# Editing a minibinder against the flavin prenyltransferase UbiX

The target is the flavin prenyltransferase UbiX from Halobacteria.

Target sequence: MDPIVLGVSGASGTTLATRTAEALAEHADVYTVVTDGAKSVMDHETDARSHTIDRLETVSESVYDEDDFGAAIASGTFRTAGMVIVPCSMNTLAKLATGLSDSLLTRAADVTFKEDRPLVVVPRESPLGEIHLENMQTVAGRGATVVPPVLGFYYDPEDLDDVVDHVVGKILDRFGLSYDGFERWSPD

Starting binder sequence: SAKVTFDLGEAVLEVEAKESGPALIELSSEKKGVTFIMYAQASDKLAPEDMEILVDFYLMLMGLEDTPENRKKAEETINRAVDEAFEELRR

Modelled complex:
Amino acid sequence: MDPIVLGVSGASGTTLATRTAEALAEHADVYTVVTDGAKSVMDHETDARSHTIDRLETVSESVYDEDDFGAAIASGTFRTAGMVIVPCSMNTLAKLATGLSDSLLTRAADVTFKEDRPLVVVPRESPLGEIHLENMQTVAGRGATVVPPVLGFYYDPEDLDDVVDHVVGKILDRFGLSYDGFERWSPD
Amino acid sequence: SAKVTFDLGEAVLEVEAKESGPALIELSSEKKGVTFIMYAQASDKLAPEDMEILVDFYLMLMGLEDTPENRKKAEETINRAVDEAFEELRR
């Protein structure tokens, strides 16, 4: 299977990023780019930024910083099966919606769009404004699959694993990949 | 668990109720390329804040104007799906 590009941007969802990387790496080489905003969120969510980066490096063929424009994933001649952005910050989403290509992550996404490869975008934001919904619609209209997960009020932290596994399953479904880390929630 | 699926034409609403823990609520449109996922406590009814988010996505995926009438209809449809999922769970 051709490689998959993984973009990790500055939104809550550190576990979602690493679990997605692990699941994809069972099927394909993963080329990961981590934004400065993502690193900042990792520091804020846990005192475990180094652990998260180490995990991504363990499962990925390469992990790039967002300013590494020499990376293979910046070029349309580097064949990929597509790209996943998880988590996708609202700032990153806005850049995708407008076609702004000012970092390695947004450059790789632009390549993915131009080459008509699958792009899955997993936005994570608590307060959703009208412009956020509009940007999701714009990005989806360009051919991306947009999967915004929301945890409702009063959720139990133990239920987080179920949410993560469900979202990872949806991501892998877009690439026609099986997810064997847990029973799928669908009754079929 | 029990799952109810409402085919709304422009979108699909799915609710999966569990004996314990949060319900999974999914609103999706293949045409628009959006799959909204919410995990929420819903054993009686959704919190108003959760319902507001679901209605926003419902109107977006269904291509409906944001009017009080359309919001009320969306809320009624979502509540019916939730109610049916929990009724099915109790069988």
């Amino acid at each position: 299977m051709d490689p998959i590009v993984l973009g990790v941007s500055g939104a809550s969802g550190t576990t979602l990023a690493t679990r997605t990387a692990e699941a994809l790496a069972e099927h394909a080489d993963v080329y990961t780019v981590v934004t400065d905003g993502a690193k900042s969120v990792m520091d804020h969510e846990t005192d475990a930024r180094s652990h998260t980066i180490d995990r991504l490096e363990t499962v990925s063929e390469s992990v790039y910083d967002e300013d590494d424009f020499g990376a293979a994933i910046a070029s349309g001649t580097f064949r990929t099966a597509g790209m996943v952005i998880v988590p996708c910050s609202m700032n990153t989403l806005a850049k995708l919606a407008t076609g702004l290509s000012d970092s390695l992550l947004t450059r790789a996404a632009d390549v993915t769009f131009k080459e008509d490869r699958p792009l899955v975008v997993v936005p994570r934001e608590s307060p959703l404004g009208e412009i956020h919904l509009e940007n999701m619609q714009t990005v989806a209209g360009r051919g991306a699959t947009v999967v915004p997960p929301v945890l409702g009020f009063y959720y139990d932290p133990e239920d987080l694993d179920d949410v993560v596994d469900h979202v990872v399953g949806k991501i892998l479904d877009r690439f026609g990949l099986s997810y064997d880390g847990f029973e799928r929630w669908s009754p079929d | 668990s029990a799952k109810v699926t409402f085919d709304l034409g422009e979108a699909v609403l799915e609710v999966e109720a569990k004996e314990s823990g949060p319900a999974l609520i999914e609103l999706s449109s293949e045409k628009k390329g959006v799959t909204f996922i919410m995990y929420a406590q819903a054993s009686d009814k959704l919190a108003p804040e959760d319902m507001e988010i679901l209605v926003d996505f419902y109107l977006m995926l269904m291509g409906l104007e944001d009017t009080p009438e359309n919001r009320k209809k969306a809320e009624e449809t979502i509540n019916r799906a939730v109610d049916e999922a929990f009724e099915e769970l109790r069988r």

All structures and outcomes here are computed predictions, not measurements.

## Trial 1: P22R

Binder Pro22, in strand 3, rests against target Asp159 and is changed to arginine. The variant scores far below the starting design, which remains the reference, meaning the best design so far. No reliable bound arrangement is predicted, so contacts cannot explain the drop.

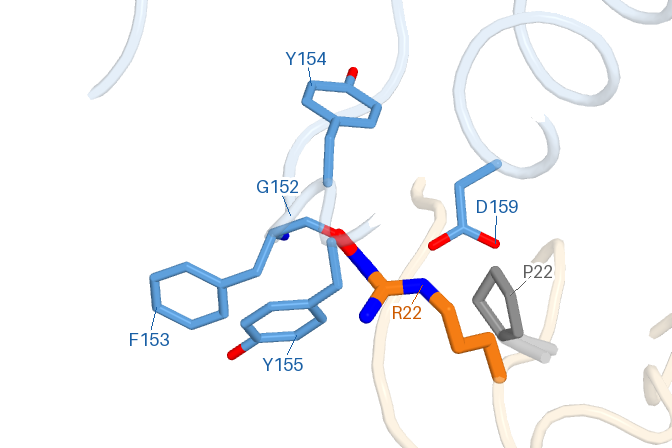
Binder edit P22R near target Tyr154, Tyr155 and Asp159, with the old side chain gray, the new one orange and target residues blue. Each close-up shows one of several predicted models, with close polar atoms joined by dashes; some don't hold up in repeat predictions, and the text doesn't count them.

## Trial 2: G33N

Asparagine replaces binder Gly33, in strand 4, whose backbone hydrogen-bonds to that of target Val146. The predicted effect is positive, and G33N enters the reference. Asn33 keeps this pairing and adds a hydrogen bond to the backbone of target Ala140, which may help secure the start of the strand.

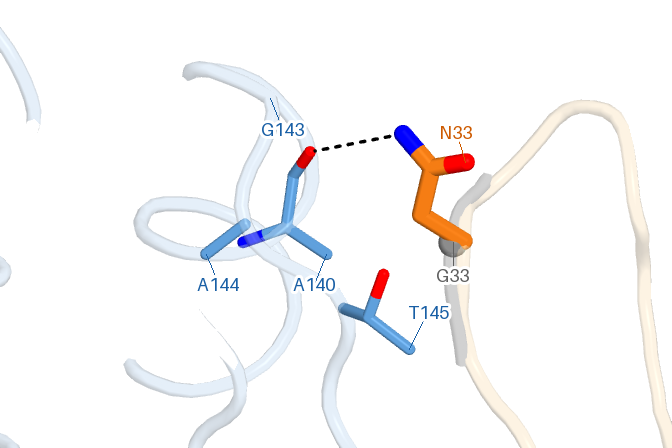
Binder edit G33N near target Ala140, Ala144 and Thr145.

## Trial 3: I37W

Binder Ile37, which touches target Val147 and His166 and pairs with the backbone of Pro148 and Val150, becomes tryptophan. Predicted affinity is much lower, and the reference stands. The ring reaches target Pro149, Val163, His166 and Val167, but the Pro148 pairing disappears, as does the hydrogen bond from binder Glu26 to target His166. Its bulk probably disturbs the surrounding fit.

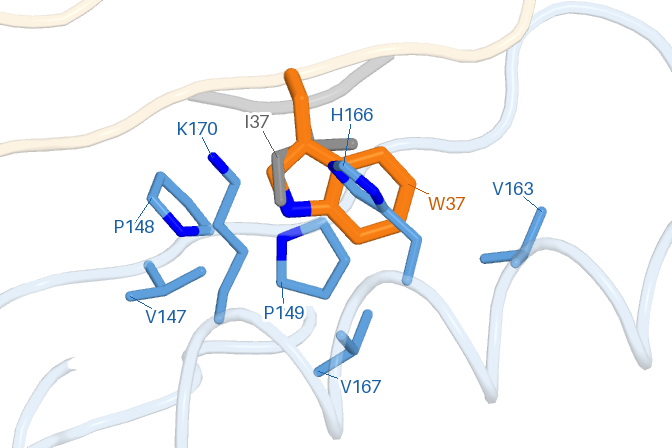
Binder edit I37W among target Val147, Pro149, Val163, His166 and Val167.

## Trial 4: Y39R

Arginine replaces binder Tyr39, which pairs with the backbone of target Val150 and Gly152, lies against Asp162 and Val163, and hydrogen-bonds to Asp162. The variant scores far below the reference and is dropped. The binder cannot be placed with confidence, leaving the cause unclear.

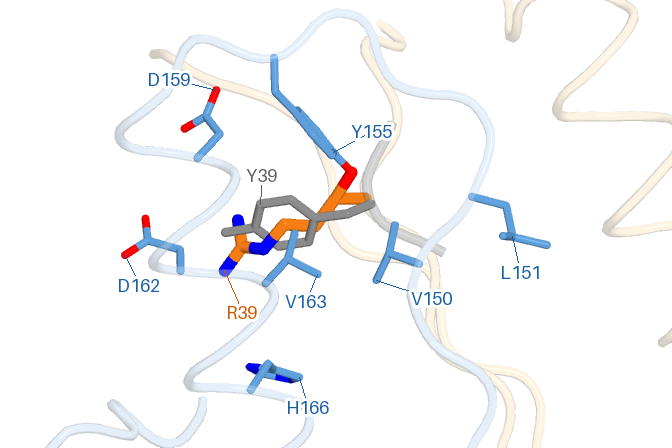
Binder edit Y39R near target Val150, Asp162 and Val163.

## Trial 5: V34I

Binder Val34, in strand 4, only grazes target Ala140, Val146 and Pro148. Changing it to isoleucine is predicted to stabilize the complex, so V34I joins G33N in the reference. Ile34 settles against Gln137 and Ala140 on a target helix, its extra carbon plausibly closing a gap. Elsewhere, binder Pro22, Tyr39 and Ala40 gain contact with target Tyr154, Leu151 and Gly152, respectively.

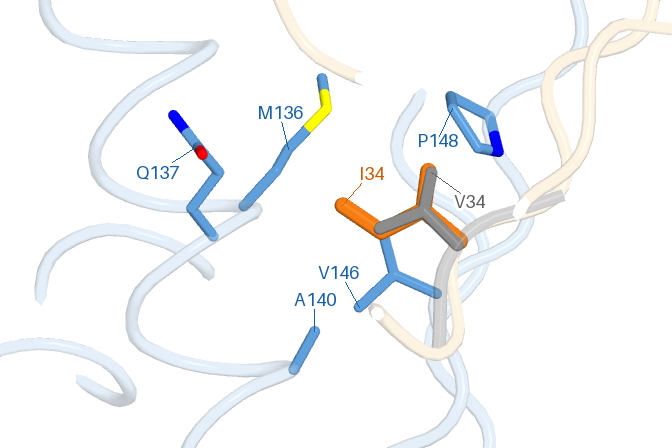
Binder edit V34I beside target Gln137, Ala140 and Val146.

## Trial 6: N33E+Y39F+A47L

Binder Asn33, paired with target Val146, becomes glutamate. Binder Tyr39, now hydrogen-bonded to the backbone of target Asp159, becomes phenylalanine, and binder Ala47, a loop residue brushing target Phe153, becomes leucine. The predicted effect is strongly negative, and none is kept.

Glu33 hydrogen-bonds to target Thr145 and Leu47 meets target Phe153. However, Phe39 lacks the bond to target Asp159, and binder Lys18 loses its salt bridge to target Asp162. These polar losses may outweigh the gains, though no edit is isolated.

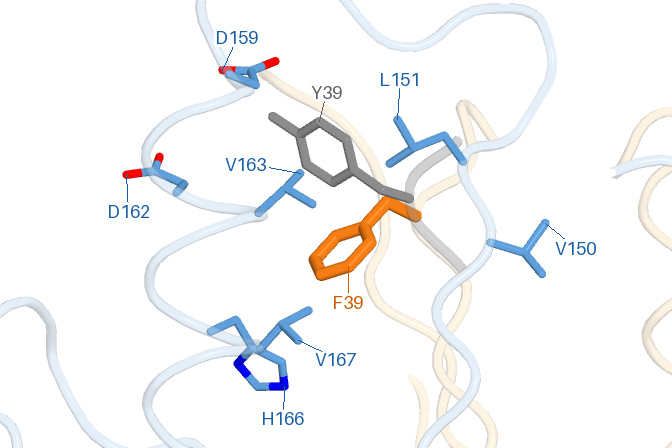
Binder edit Y39F near target Leu151, Asp159, Val163 and His166.

## Trial 7: Q41F

Phenylalanine replaces binder Gln41, in strand 4, which lies along target Phe153 and Tyr154 and pairs with the Phe153 backbone. Predicted affinity is lower, so glutamine stays. The new ring hardly meets either aromatic neighbor, and the backbone bond is gone. Pairing with this target loop seems more useful than offering it another ring.

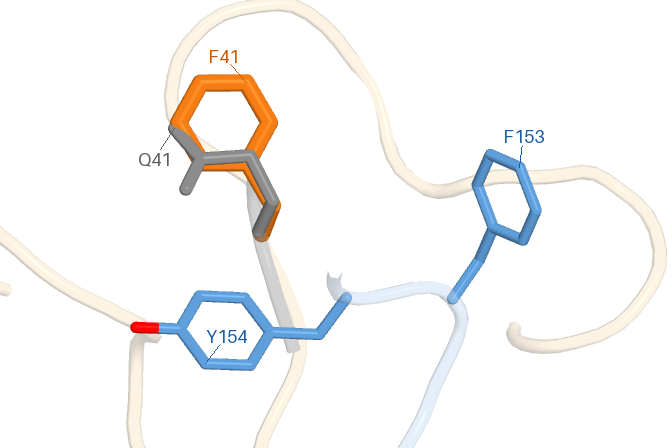
Binder edit Q41F beside target Phe153 and Tyr154.

## Trial 8: A40E+Q41R+F57V

Binder Ala40, against target Gly152, becomes glutamate, and binder Gln41, paired with target Phe153, becomes arginine. Valine replaces binder Phe57, which reaches from helix 1 to target Leu128, Leu133, Met136 and Pro148. The set is predicted to destabilize the complex greatly and is discarded.

Glu40 only skims the target loop, Arg41 retains just target Tyr154, and Val57 makes no lasting contact. Uncovering the hydrophobic patch probably contributes, but the edits cannot be separated.

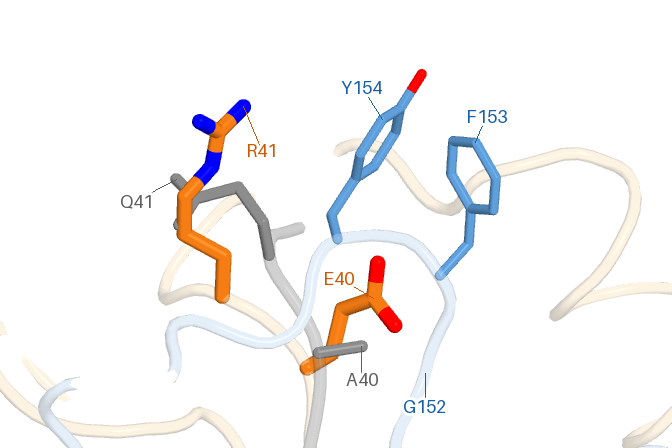
Binder edits Q41R and A40E near target Gly152, Phe153 and Tyr154.

## Trial 9: E16W+F36M+I37W

Tryptophans replace binder Glu16, against target Trp185, and binder Ile37, against target Val147 and His166. Methionine replaces binder Phe36, which covers target Pro148 and Val150. The variant scores far below the reference, which is retained.

Trp16 scarcely reaches target Trp185, while Met36 keeps its partners. Trp37 preserves its backbone pairing this time, yet binder Glu26 again loses its bond to target His166. As in trial 3, crowding is plausible, although the other edits may contribute.

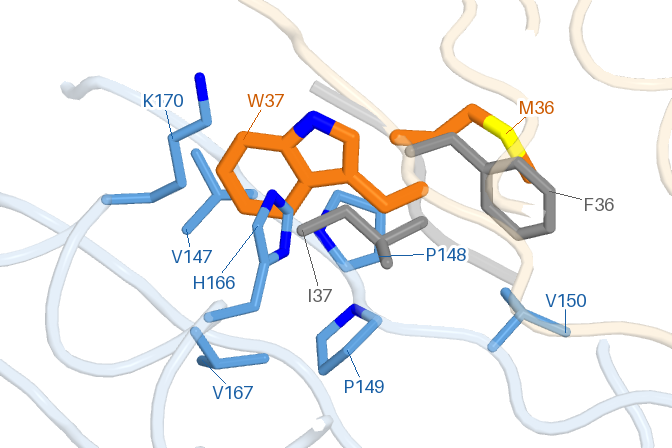
Binder edits I37W and F36M near target Val147, Pro148, Val150 and His166.

## Trial 10: T35D

Binder Thr35, which pairs with target Val146 and touches Val147, becomes aspartate. Predicted affinity is about the same, and the reference is unchanged. Asp35 keeps the pairing and forms a salt bridge with target Lys170. Losing the target Val147 contact and binder Glu26's bond to target His166 may cancel that gain.

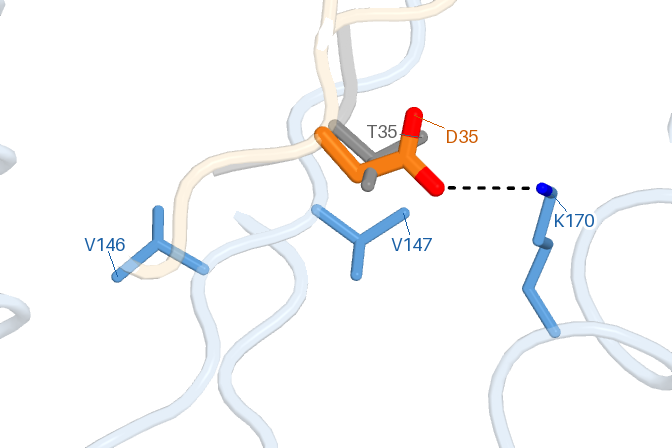
Binder edit T35D beside target Val146, Val147 and Lys170.

## Trial 11: F57L

Leucine replaces binder Phe57, which spans target Leu128, Leu133, Met136 and Pro148. Predicted affinity is much lower, and phenylalanine stays. Leu57 reaches only target Leu133, and binder Phe36 loses target Val150. Hydrophobic character alone appears insufficient here, probably because covering the patch takes a broad ring.

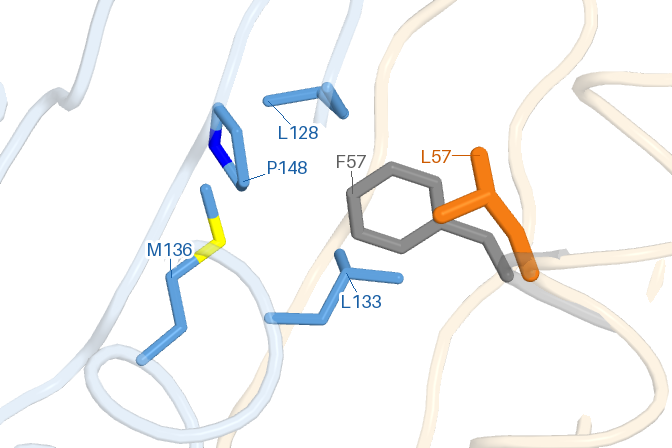
Binder edit F57L facing target Leu128, Leu133, Met136 and Pro148.

## Trial 12: E26Q+F36L+M38I

Binder Glu26, in strand 3, hydrogen-bonds to target His166 and forms a salt bridge with Lys170. It becomes glutamine, while binder Phe36, over target Pro148 and Val150, becomes leucine and binder Met38, grazing target Val150, becomes isoleucine. The predicted effect is negative, and the reference holds.

Gln26 keeps the hydrogen bond but, being neutral, loses the salt bridge. Leu36 largely withdraws from its partners, while Ile38 meets target Val150. Either the lost charge or the lost ring could be responsible.

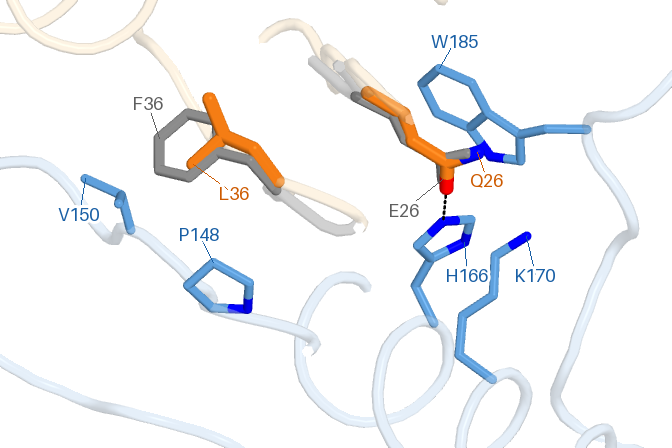
Binder edits E26Q and F36L near target Pro148, Val150, His166 and Lys170.

## Trial 13: A40Q+A47G+D56N

Binder Ala40, against target Gly152, becomes glutamine. Binder Ala47 and Asp56, lightly touching target Phe153 and Leu133 respectively, become glycine and asparagine. The variant scores about level with the reference and is not adopted. The new residues all make only faint contact, suggesting that these positions carry little of the interface.

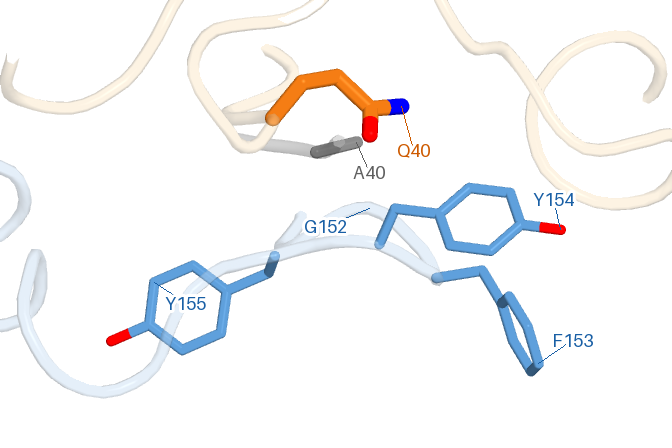
Binder edit A40Q near target Gly152, Phe153, Tyr154 and Tyr155.

## Trial 14: Y39R

Arginine again replaces binder Tyr39, which now touches target Leu151, Asp159, Asp162 and Val163. Predicted affinity is essentially unchanged, and tyrosine stays. Arg39 preserves the strand pairing and the bond to the backbone of target Asp159, and adds a salt bridge to Asp162.

The same edit was strongly negative in trial 4, when the reference lacked only V34I. Perhaps Ile34 anchors the strand well enough to accommodate arginine: an edit's effect can depend on its background.

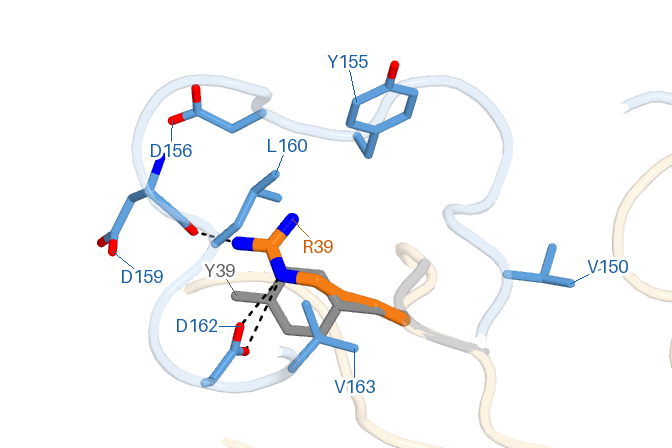
Binder edit Y39R near target Asp159, Leu160, Asp162 and Val163.

## Trial 15: D50S

Binder Asp50, in helix 1, touches target Gly152 and hydrogen-bonds to the backbone of Phe153. Serine here is predicted to destabilize the complex and is not kept. Ser50 loses that bond, and binder Gln41 also loses its pairing with target Phe153. Serine is probably too short to hold this loop.

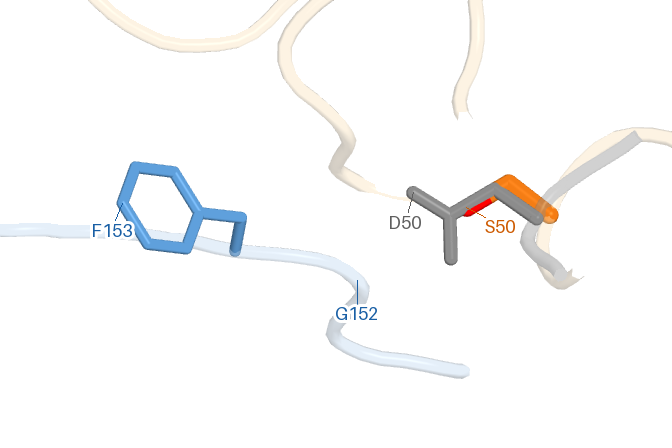
Binder edit D50S beside target Gly152 and Phe153.

## Trial 16: F57A

Binder Phe57, over target Leu128, Leu133, Met136 and Pro148, becomes alanine. The variant scores below the reference and is set aside. Ala57 has no persistent target contact, again suggesting that the ring matters. The penalty is smaller than with leucine, an order the contacts do not explain.

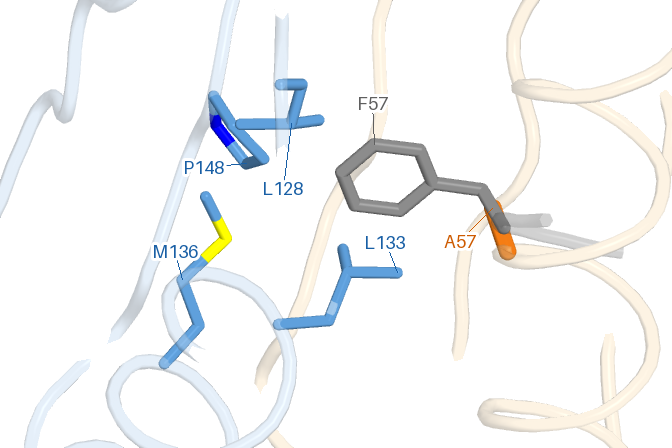
Binder edit F57A facing target Leu128, Leu133, Met136 and Pro148.

## Trial 17: P22S+T35M+A40G

Binder Pro22, Thr35 and Ala40 touch target Tyr154, Val147 and Gly152, respectively, and become serine, methionine and glycine. Predicted affinity is higher, and all three edits enter the reference.

Met35 keeps the backbone pairing with target Val146 and lies against Lys170, while Ser22 and Gly40 make little contact. Binder Ser20 and Tyr39 gain hydrogen bonds to target Asp159, and Tyr39 also meets target Tyr155. Methionine's reach or a resettling near the target loop could explain the gain, but no single edit can be credited.

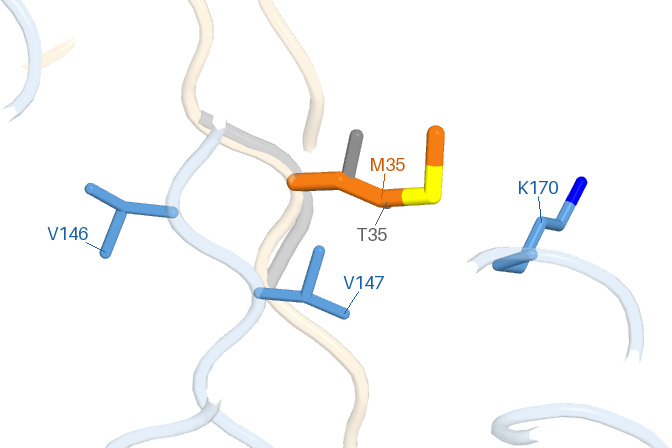
Binder edit T35M beside target Val146, Val147 and Lys170.

## Trial 18: K32A

Alanine replaces binder Lys32, a loop residue that just brushes target Ala140. The predicted effect is negative, so lysine stays. Ala32 makes the same faint contact, while binder Glu49 loses its contact with target Phe153. The local contacts offer no explanation.

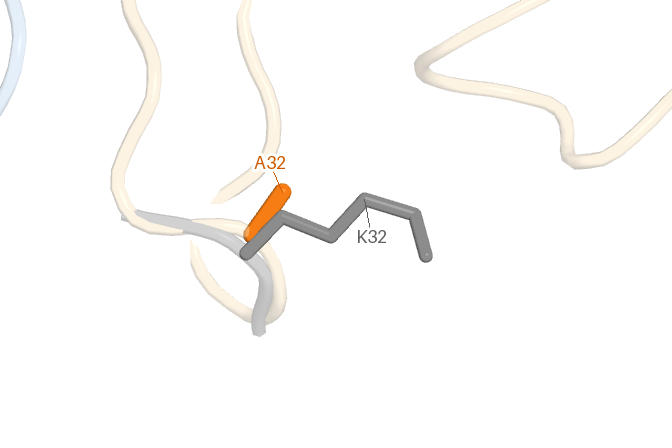
Binder edit K32A, with no target residue near enough to be drawn.

## The best design

The best design comes from trial 17. It carries P22S+G33N+V34I+T35M+A40G, scores far above the start and has a confidently predicted interface.

Final binder sequence: SAKVTFDLGEAVLEVEAKESGSALIELSSEKKNIMFIMYGQASDKLAPEDMEILVDFYLMLMGLEDTPENRKKAEETINRAVDEAFEELRR

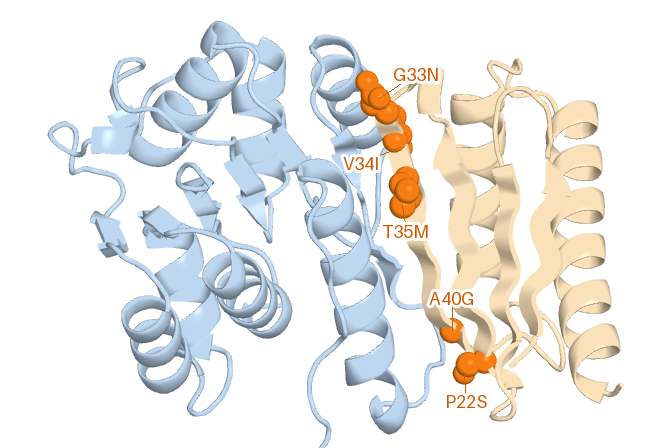
The whole final complex, with the target pale blue, the binder pale orange and side chains that differ from the start as orange spheres.

## What this target wants from a binder

The predictions favor a binder whose strand 4 pairs with the target backbone from Val146 to Tyr154, through binder positions 33, 35, 37, 39 and 41. Around that pairing they favor closely fitted hydrophobic side chains: binder Ile34 against target Gln137 and Ala140, binder Ile37 against target His166, and the ring of binder Phe57 across target Leu128, Leu133, Met136 and Pro148. Binder Met35 and Phe36 also contact the target, though their support comes only from combined edits.

Among polar residues, the predictions favor asparagine over glycine at binder position 33, binder Gln41 and Asp50 at the target loop around Phe153, and probably binder Glu26 beside target His166 and Lys170. Binder position 39 appears to suit a large side chain that can hydrogen-bond to target Asp159, with tyrosine more dependable than arginine.

They disfavor tryptophan at binder position 37, arginine at 22, phenylalanine at 41, and the smaller replacements tried at 32, 50 and 57.